Client: The surface my minibinder covers is a stretch of proline-rich loops and neighbouring helices, with charged residues at its edges, on a putative HAD-superfamily sugar phosphatase from Thermotogales.

The target: MDNANQNLSEPYAELKEGAKERIKNCELFILDIDGTFYLSGKPFEGSRKFVDALGRLGKKLVFLTNNSNRTIESYINEFEEMGIKLGRNQIVTAGVATAEYLLEEFGPKRVYIVGTDDIKYEFQRVGHTVVEEDPEVVVVTFDKTLTYEKIKKATQFVSKGALFVVTNPDLNCPSSEGPLPDAGAIASAVRKASGVYPNIIFGKPEPKLIEMVIRHNNVGKNEACMVGDRLYTDILAGIQAGTWTVLVLTGEANMEQVQKSPIKPHLIAKDIGVLADILLGGI

The starting binder: SRKERAFARGEEFVRLGKESGLSASEFLPTARGFSWVVTQAVPAEKDPPEAFQAIDAFEDADPNDIDELIETFKDVVEAVKAAYDAL

Consultant: Every structure here is a computer model, and every effect on binding is predicted from those models, not measured. Each mutant is compared with the template, meaning the best design so far.

Client: What would you expect D60W to do to binding strength, if anything?

Consultant: Probably weaken it. Asp60, in the binder's third helix, forms a salt bridge with target Lys192. Tryptophan cannot pair with that charge, which may be why the mutant has no reliable placement on the target.

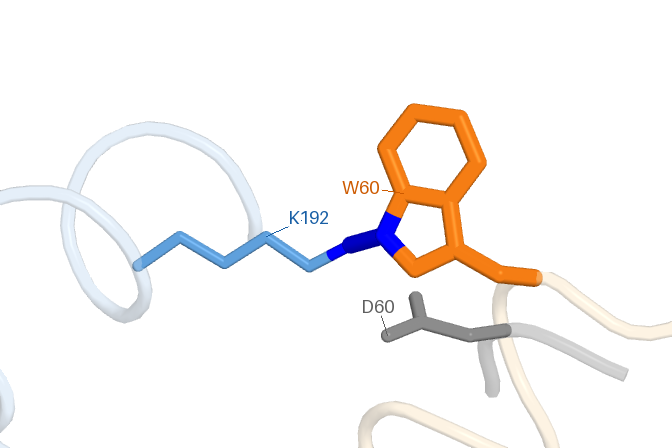
D60W beside target Lys192, with the old side chain gray, the new one orange and target residues blue. In every panel, a dashed line is a polar contact in that particular model; only those that persist from model to model count as bonds in the text.

Client: True or false: G33M makes it a weaker binder.

Consultant: True, it is predicted to weaken. Gly33, in the binder's second helix, just grazes target Pro205, Tyr232 and Leu236. The mutant gives no convincing complex, suggesting there is little room for methionine.

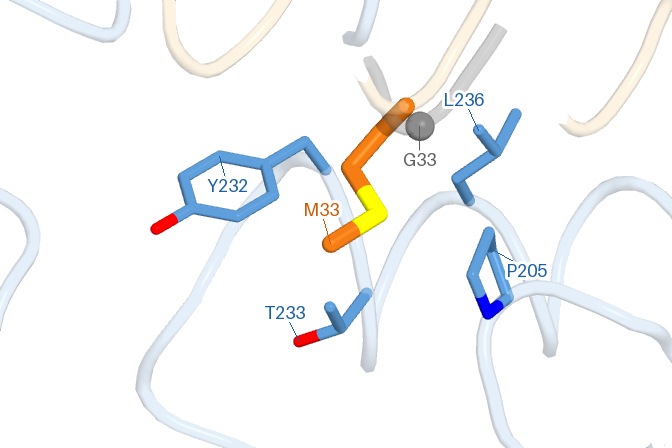
G33M among target Pro205, Tyr232, Thr233 and Leu236.

Client: I only have budget for improvements. Does W36V qualify?

Consultant: It qualifies; predicted binding rises sharply, and this becomes the template. On the second helix, tryptophan lies against target Pro169 and Ile201, whereas valine meets Pro169 and Pro205. A compact hydrophobic side chain seems to fit these prolines better.

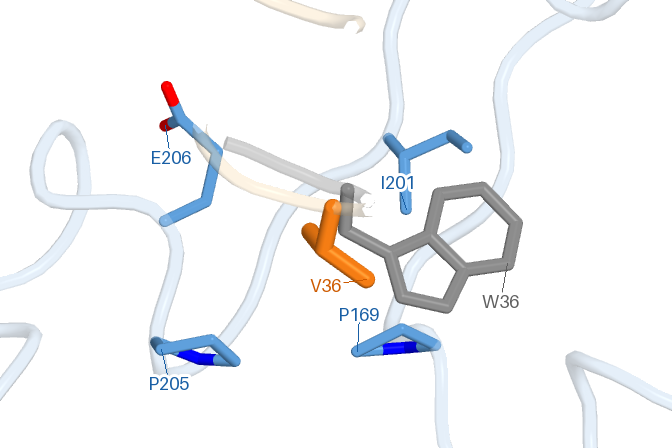
W36V with target Pro169, Ile201, Pro205 and Glu206.

Client: E12A/L16F/V36A would impair recognition of the target. True?

Consultant: True, modelled recognition suffers badly. In the binder's first helix, Ala12 loses glutamate's contact with target Pro262, while Phe16 presses on target Lys260, Ser261 and Pro262, a stretch leucine only brushes. Binder Ala36 still meets both prolines, perhaps less snugly. No single replacement can be blamed.

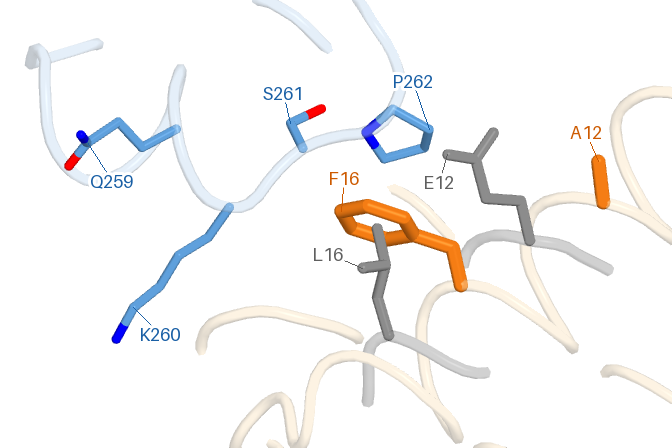
L16F and E12A along target Gln259 to Pro262.

Client: Any binding benefit from R32F?

Consultant: None; it is a major predicted liability. Arg32, on the binder's second helix, rests against target Leu171. Phenylalanine might seem a natural partner for leucine, yet the mutant finds no dependable binding position. That contact alone doesn't explain it.

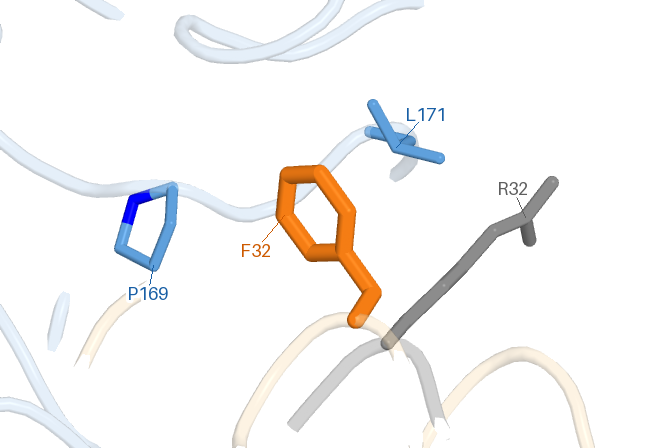
R32F near target Pro169 and Leu171.

Client: What should I expect from V37Y?

Consultant: Probably much weaker binding. Binder Val37 nestles against target Pro205, Leu236 and Gln240. Tyrosine reaches target Pro207 and hydrogen-bonds to Gln240, but leaves Leu236. Close hydrophobic fit apparently matters more than the added bond.

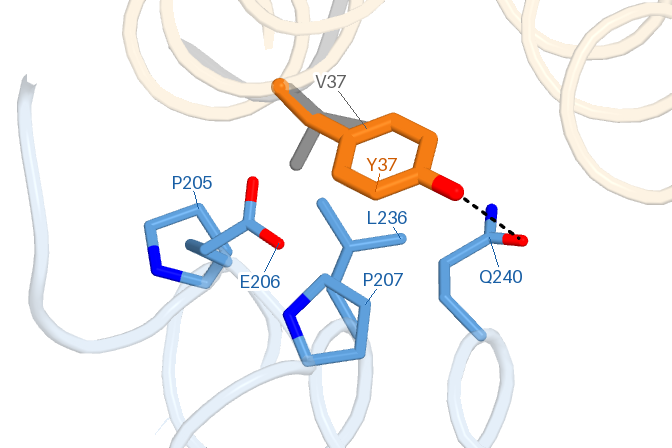
V37Y with target Pro205, Pro207, Leu236 and Gln240.

Client: True or false: L22V weakens binding.

Consultant: True, in the prediction. Leu22, in the loop after the binder's first helix, leans on target Lys260. Valine makes no lasting contact, plausibly because it is shorter.

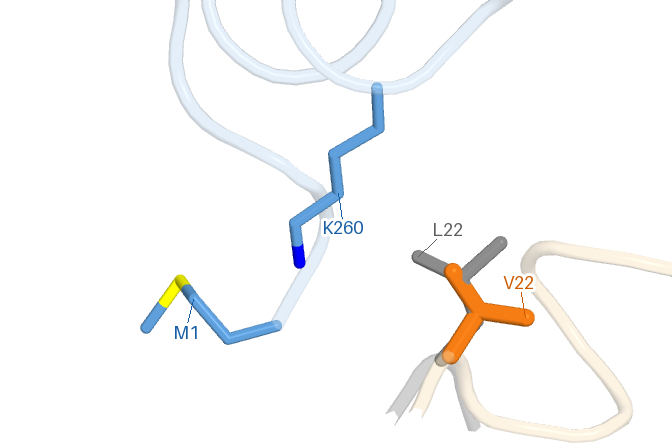
L22V with target Met1 and Lys260.

Client: Does F34L earn a place in my budget?

Consultant: It does; computed binding goes up, and the template takes Leu34. This second-helix position keeps target Leu236 and Ile263 but releases Pro262, which binder Arg9 now touches. The smaller side chain may settle more easily, even though binder Gln40 loses its hold on target Ile201.

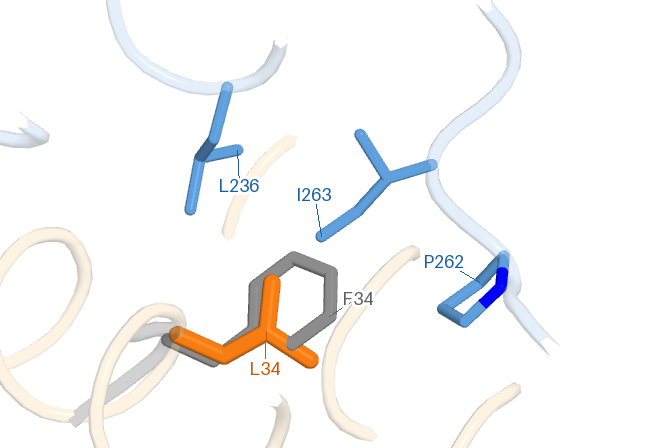
F34L beside target Leu236, Pro262 and Ile263.

Client: R9K/E26M/V36I would impair recognition. Is that so?

Consultant: Yes, severe impairment is predicted, with no trustworthy bound arrangement. In the template, Arg9 hydrogen-bonds to target Gln240, Glu26 forms a salt bridge with target Lys260, and Val36 fits against the prolines. All three change together, so the cause stays unresolved.

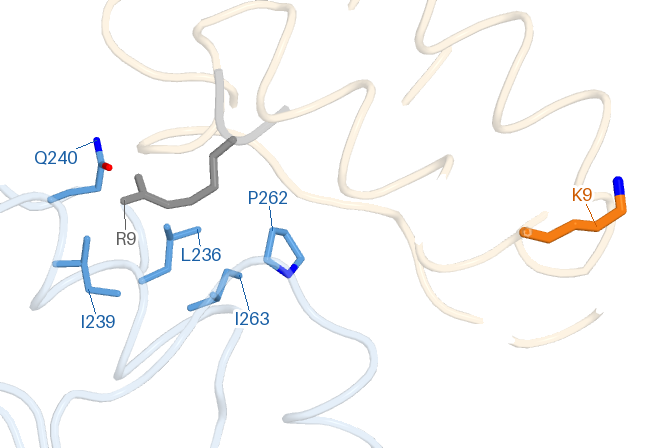
R9K, laid onto the template's pose, near target Ile239, Gln240 and Pro262.

Client: Is there any gain from F13A?

Consultant: None; it is an expected liability. Binder Phe13 covers target Pro262, which alanine scarcely reaches. Binder Arg9 also loses that proline, and binder Leu34 loses target Ile263. Aromatic rings stack well on proline, so the ring probably steadies this patch.

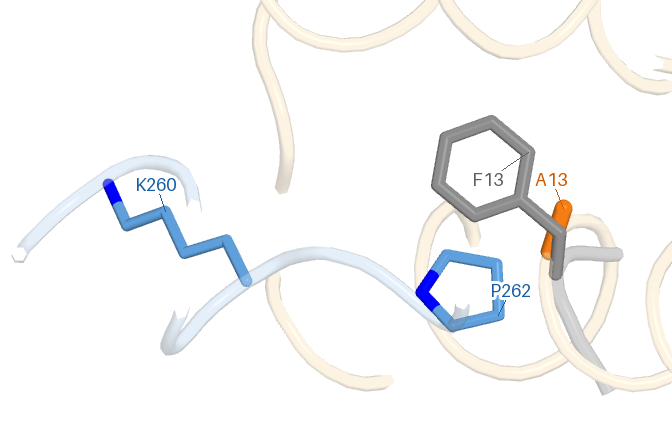
F13A with target Lys260 and Pro262.

Client: How would P29V/T30W/D56F affect binding, if at all?

Consultant: Probably weaken it greatly. Binder Val29 keeps proline's contact with target Tyr232, and Trp30 spreads beyond threonine's partner, Pro262, onto target Tyr232, Lys260 and Ser261. Binder Phe56 touches target Arg191 and Tyr197 but forfeits aspartate's salt bridge and hydrogen bond to them. Lost polar pairing or crowding could be responsible.

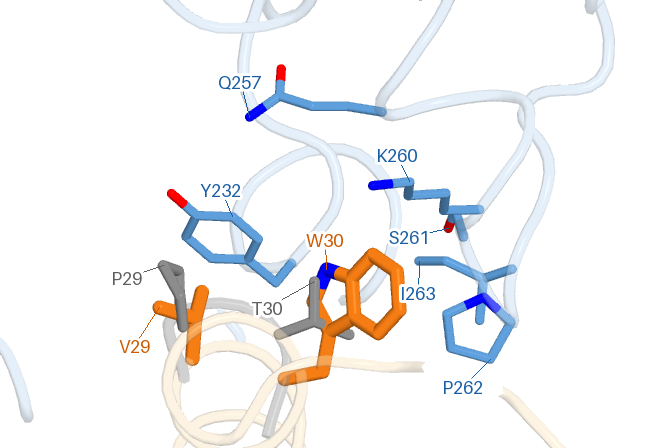
T30W and P29V near target Tyr232 and Lys260 to Ile263.

Client: True or false: R9L makes a weaker binder.

Consultant: False, it is predicted to bind more strongly and becomes the template. Leucine gives up arginine's hydrogen bond to target Gln240 but stays on Pro262, whose nonpolar ring likely suits it. Binder Arg2 also gains a backbone hydrogen bond to Gln240, which may compensate.

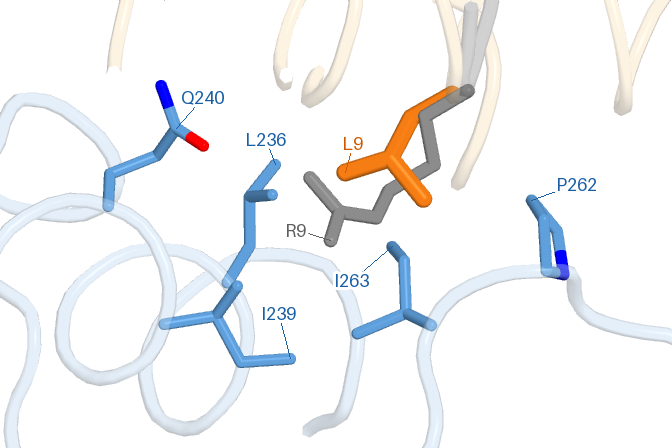
R9L near target Leu236, Gln240 and Pro262.

Client: Is G17A/P29K/G33A worth paying for?

Consultant: It isn't; predicted binding goes down. Binder position 17 has no stable contact either way. Lys29 keeps target Tyr232 and adds a salt bridge to target Glu252, while Ala33 now presses on Tyr232. Binder Leu34 loses target Ile263. Crowding at position 33 would agree with G33M, but is not isolated here.

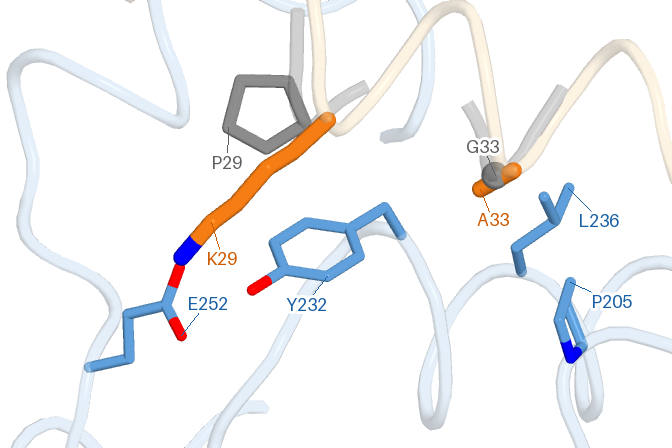
G33A and P29K with target Pro205, Tyr232, Leu236 and Glu252.

Client: F52R would impair recognition. True?

Consultant: Not true; modelled recognition stays about steady, so the template keeps Phe52. Either side chain lies against target Tyr197 from the third helix, presumably because arginine's flat end and long stem can also cover a ring.

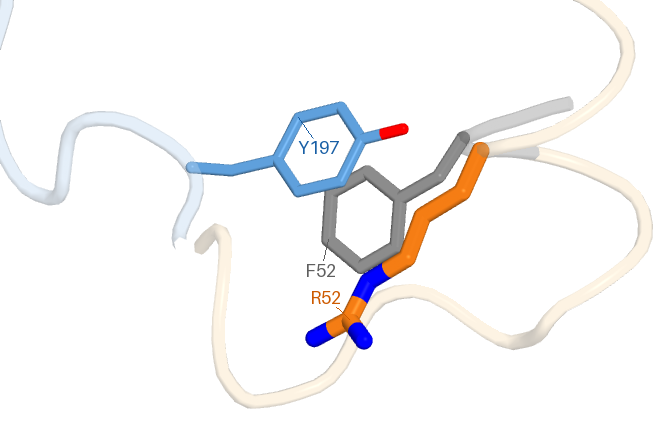
F52R beside target Tyr197.

Client: Any benefit from S20L?

Consultant: No real benefit or harm is predicted, and Ser20 stays. Leucine reaches from the first helix to target Lys260, where serine has no regular partner. Touching a flexible lysine may simply be worth little.

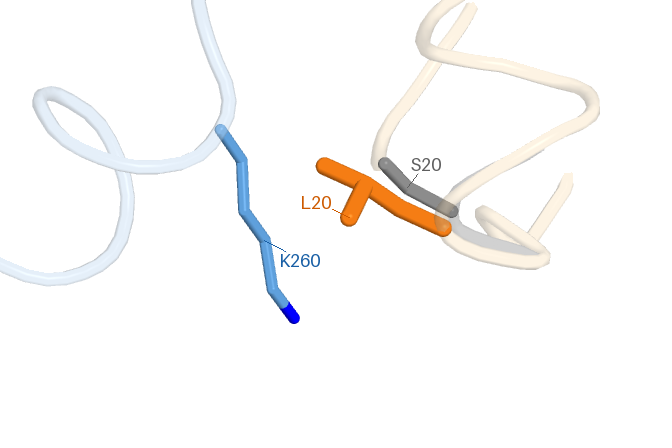
S20L beside target Lys260.

Client: What would you expect of F13H/D47Y/F52R?

Consultant: Probably stronger binding, and all three enter the template. Binder His13 keeps a ring on target Pro262. Tyr47 reaches target Tyr197 from a binder loop, which aspartate does not, and Arg52 adds a backbone hydrogen bond to the same tyrosine. Binder Ala44 joins them. Surrounding Tyr197 may help, but since F52R alone is neutral, the gain seems to need at least one of the other replacements.

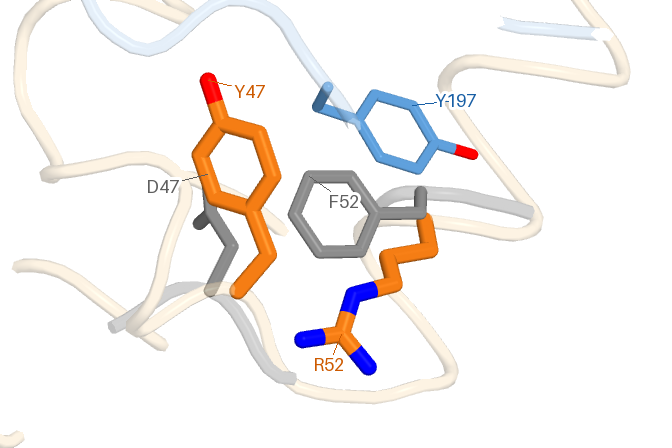
F52R and D47Y around target Tyr197.

Client: True or false: R2S/L22S/I55M weakens binding.

Consultant: False; predicted binding barely shifts, and the template stands. Binder Ser2 keeps the backbone hydrogen bond to target Gln240, shedding arginine's salt bridge with target Glu211 but also its proximity to like-charged Lys208. Binder Ser22 lets go of target Lys260, and Met55 touches target Tyr197 as isoleucine does. The effects may cancel, or losing Lys260 may not fully explain L22V.

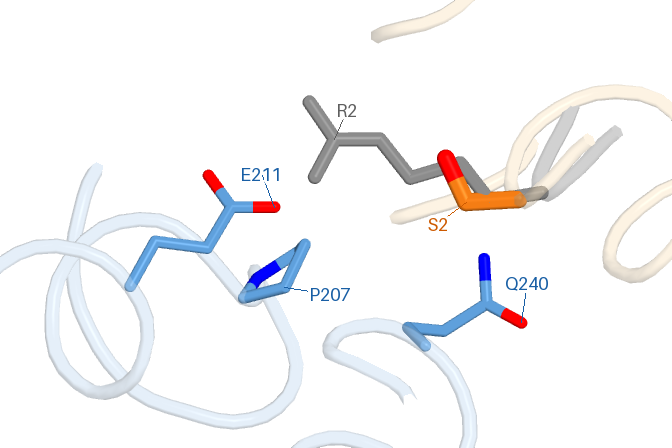
R2S with target Pro207, Glu211 and Gln240.

Client: Which design comes out best overall?

Consultant: The one carrying R9L/F13H/F34L/W36V/D47Y/F52R. It is predicted to bind far better than the start, with a confidently modelled interface.

Its sequence: SRKERAFALGEEHVRLGKESGLSASEFLPTARGLSVVVTQAVPAEKYPPEARQAIDAFEDADPNDIDELIETFKDVVEAVKAAYDAL

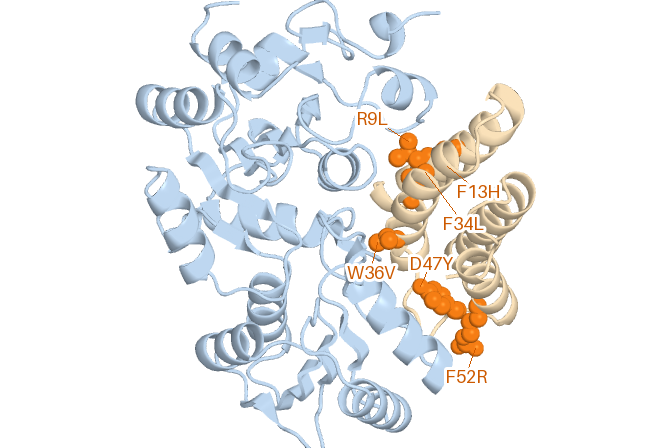
The whole final complex, with the target pale blue, the binder pale orange and side chains that differ from the start as orange spheres.

Client: So what does this target want from a binder?

Consultant: The predictions favor modest hydrophobic side chains on the second helix: Leu34 against target Leu236, Val36 against Pro169 and Pro205, and Val37 against Pro205 and Leu236. They also favor keeping the binder's Gly33 and Arg32. Around target Pro262, they prefer leucine at binder position 9 and a ring at 13, with leucine over valine at 22.

Target Tyr197 gathers the binder's Tyr47, Arg52 and Ile55, though their separate worth is uncertain. Acidic binder residues meet the basic edges: Glu26 pairs with target Lys260, Asp56 and Glu59 with Arg191, and Asp60 with Lys192. Of these, only Asp60 is changed on its own.

The models argue against bulk at binder positions 33, 36 and 37, against stripping the ring from 13, and against trading Arg32 or Asp60 for an aromatic. On this surface, a close fit appears to count for more than additional contacts.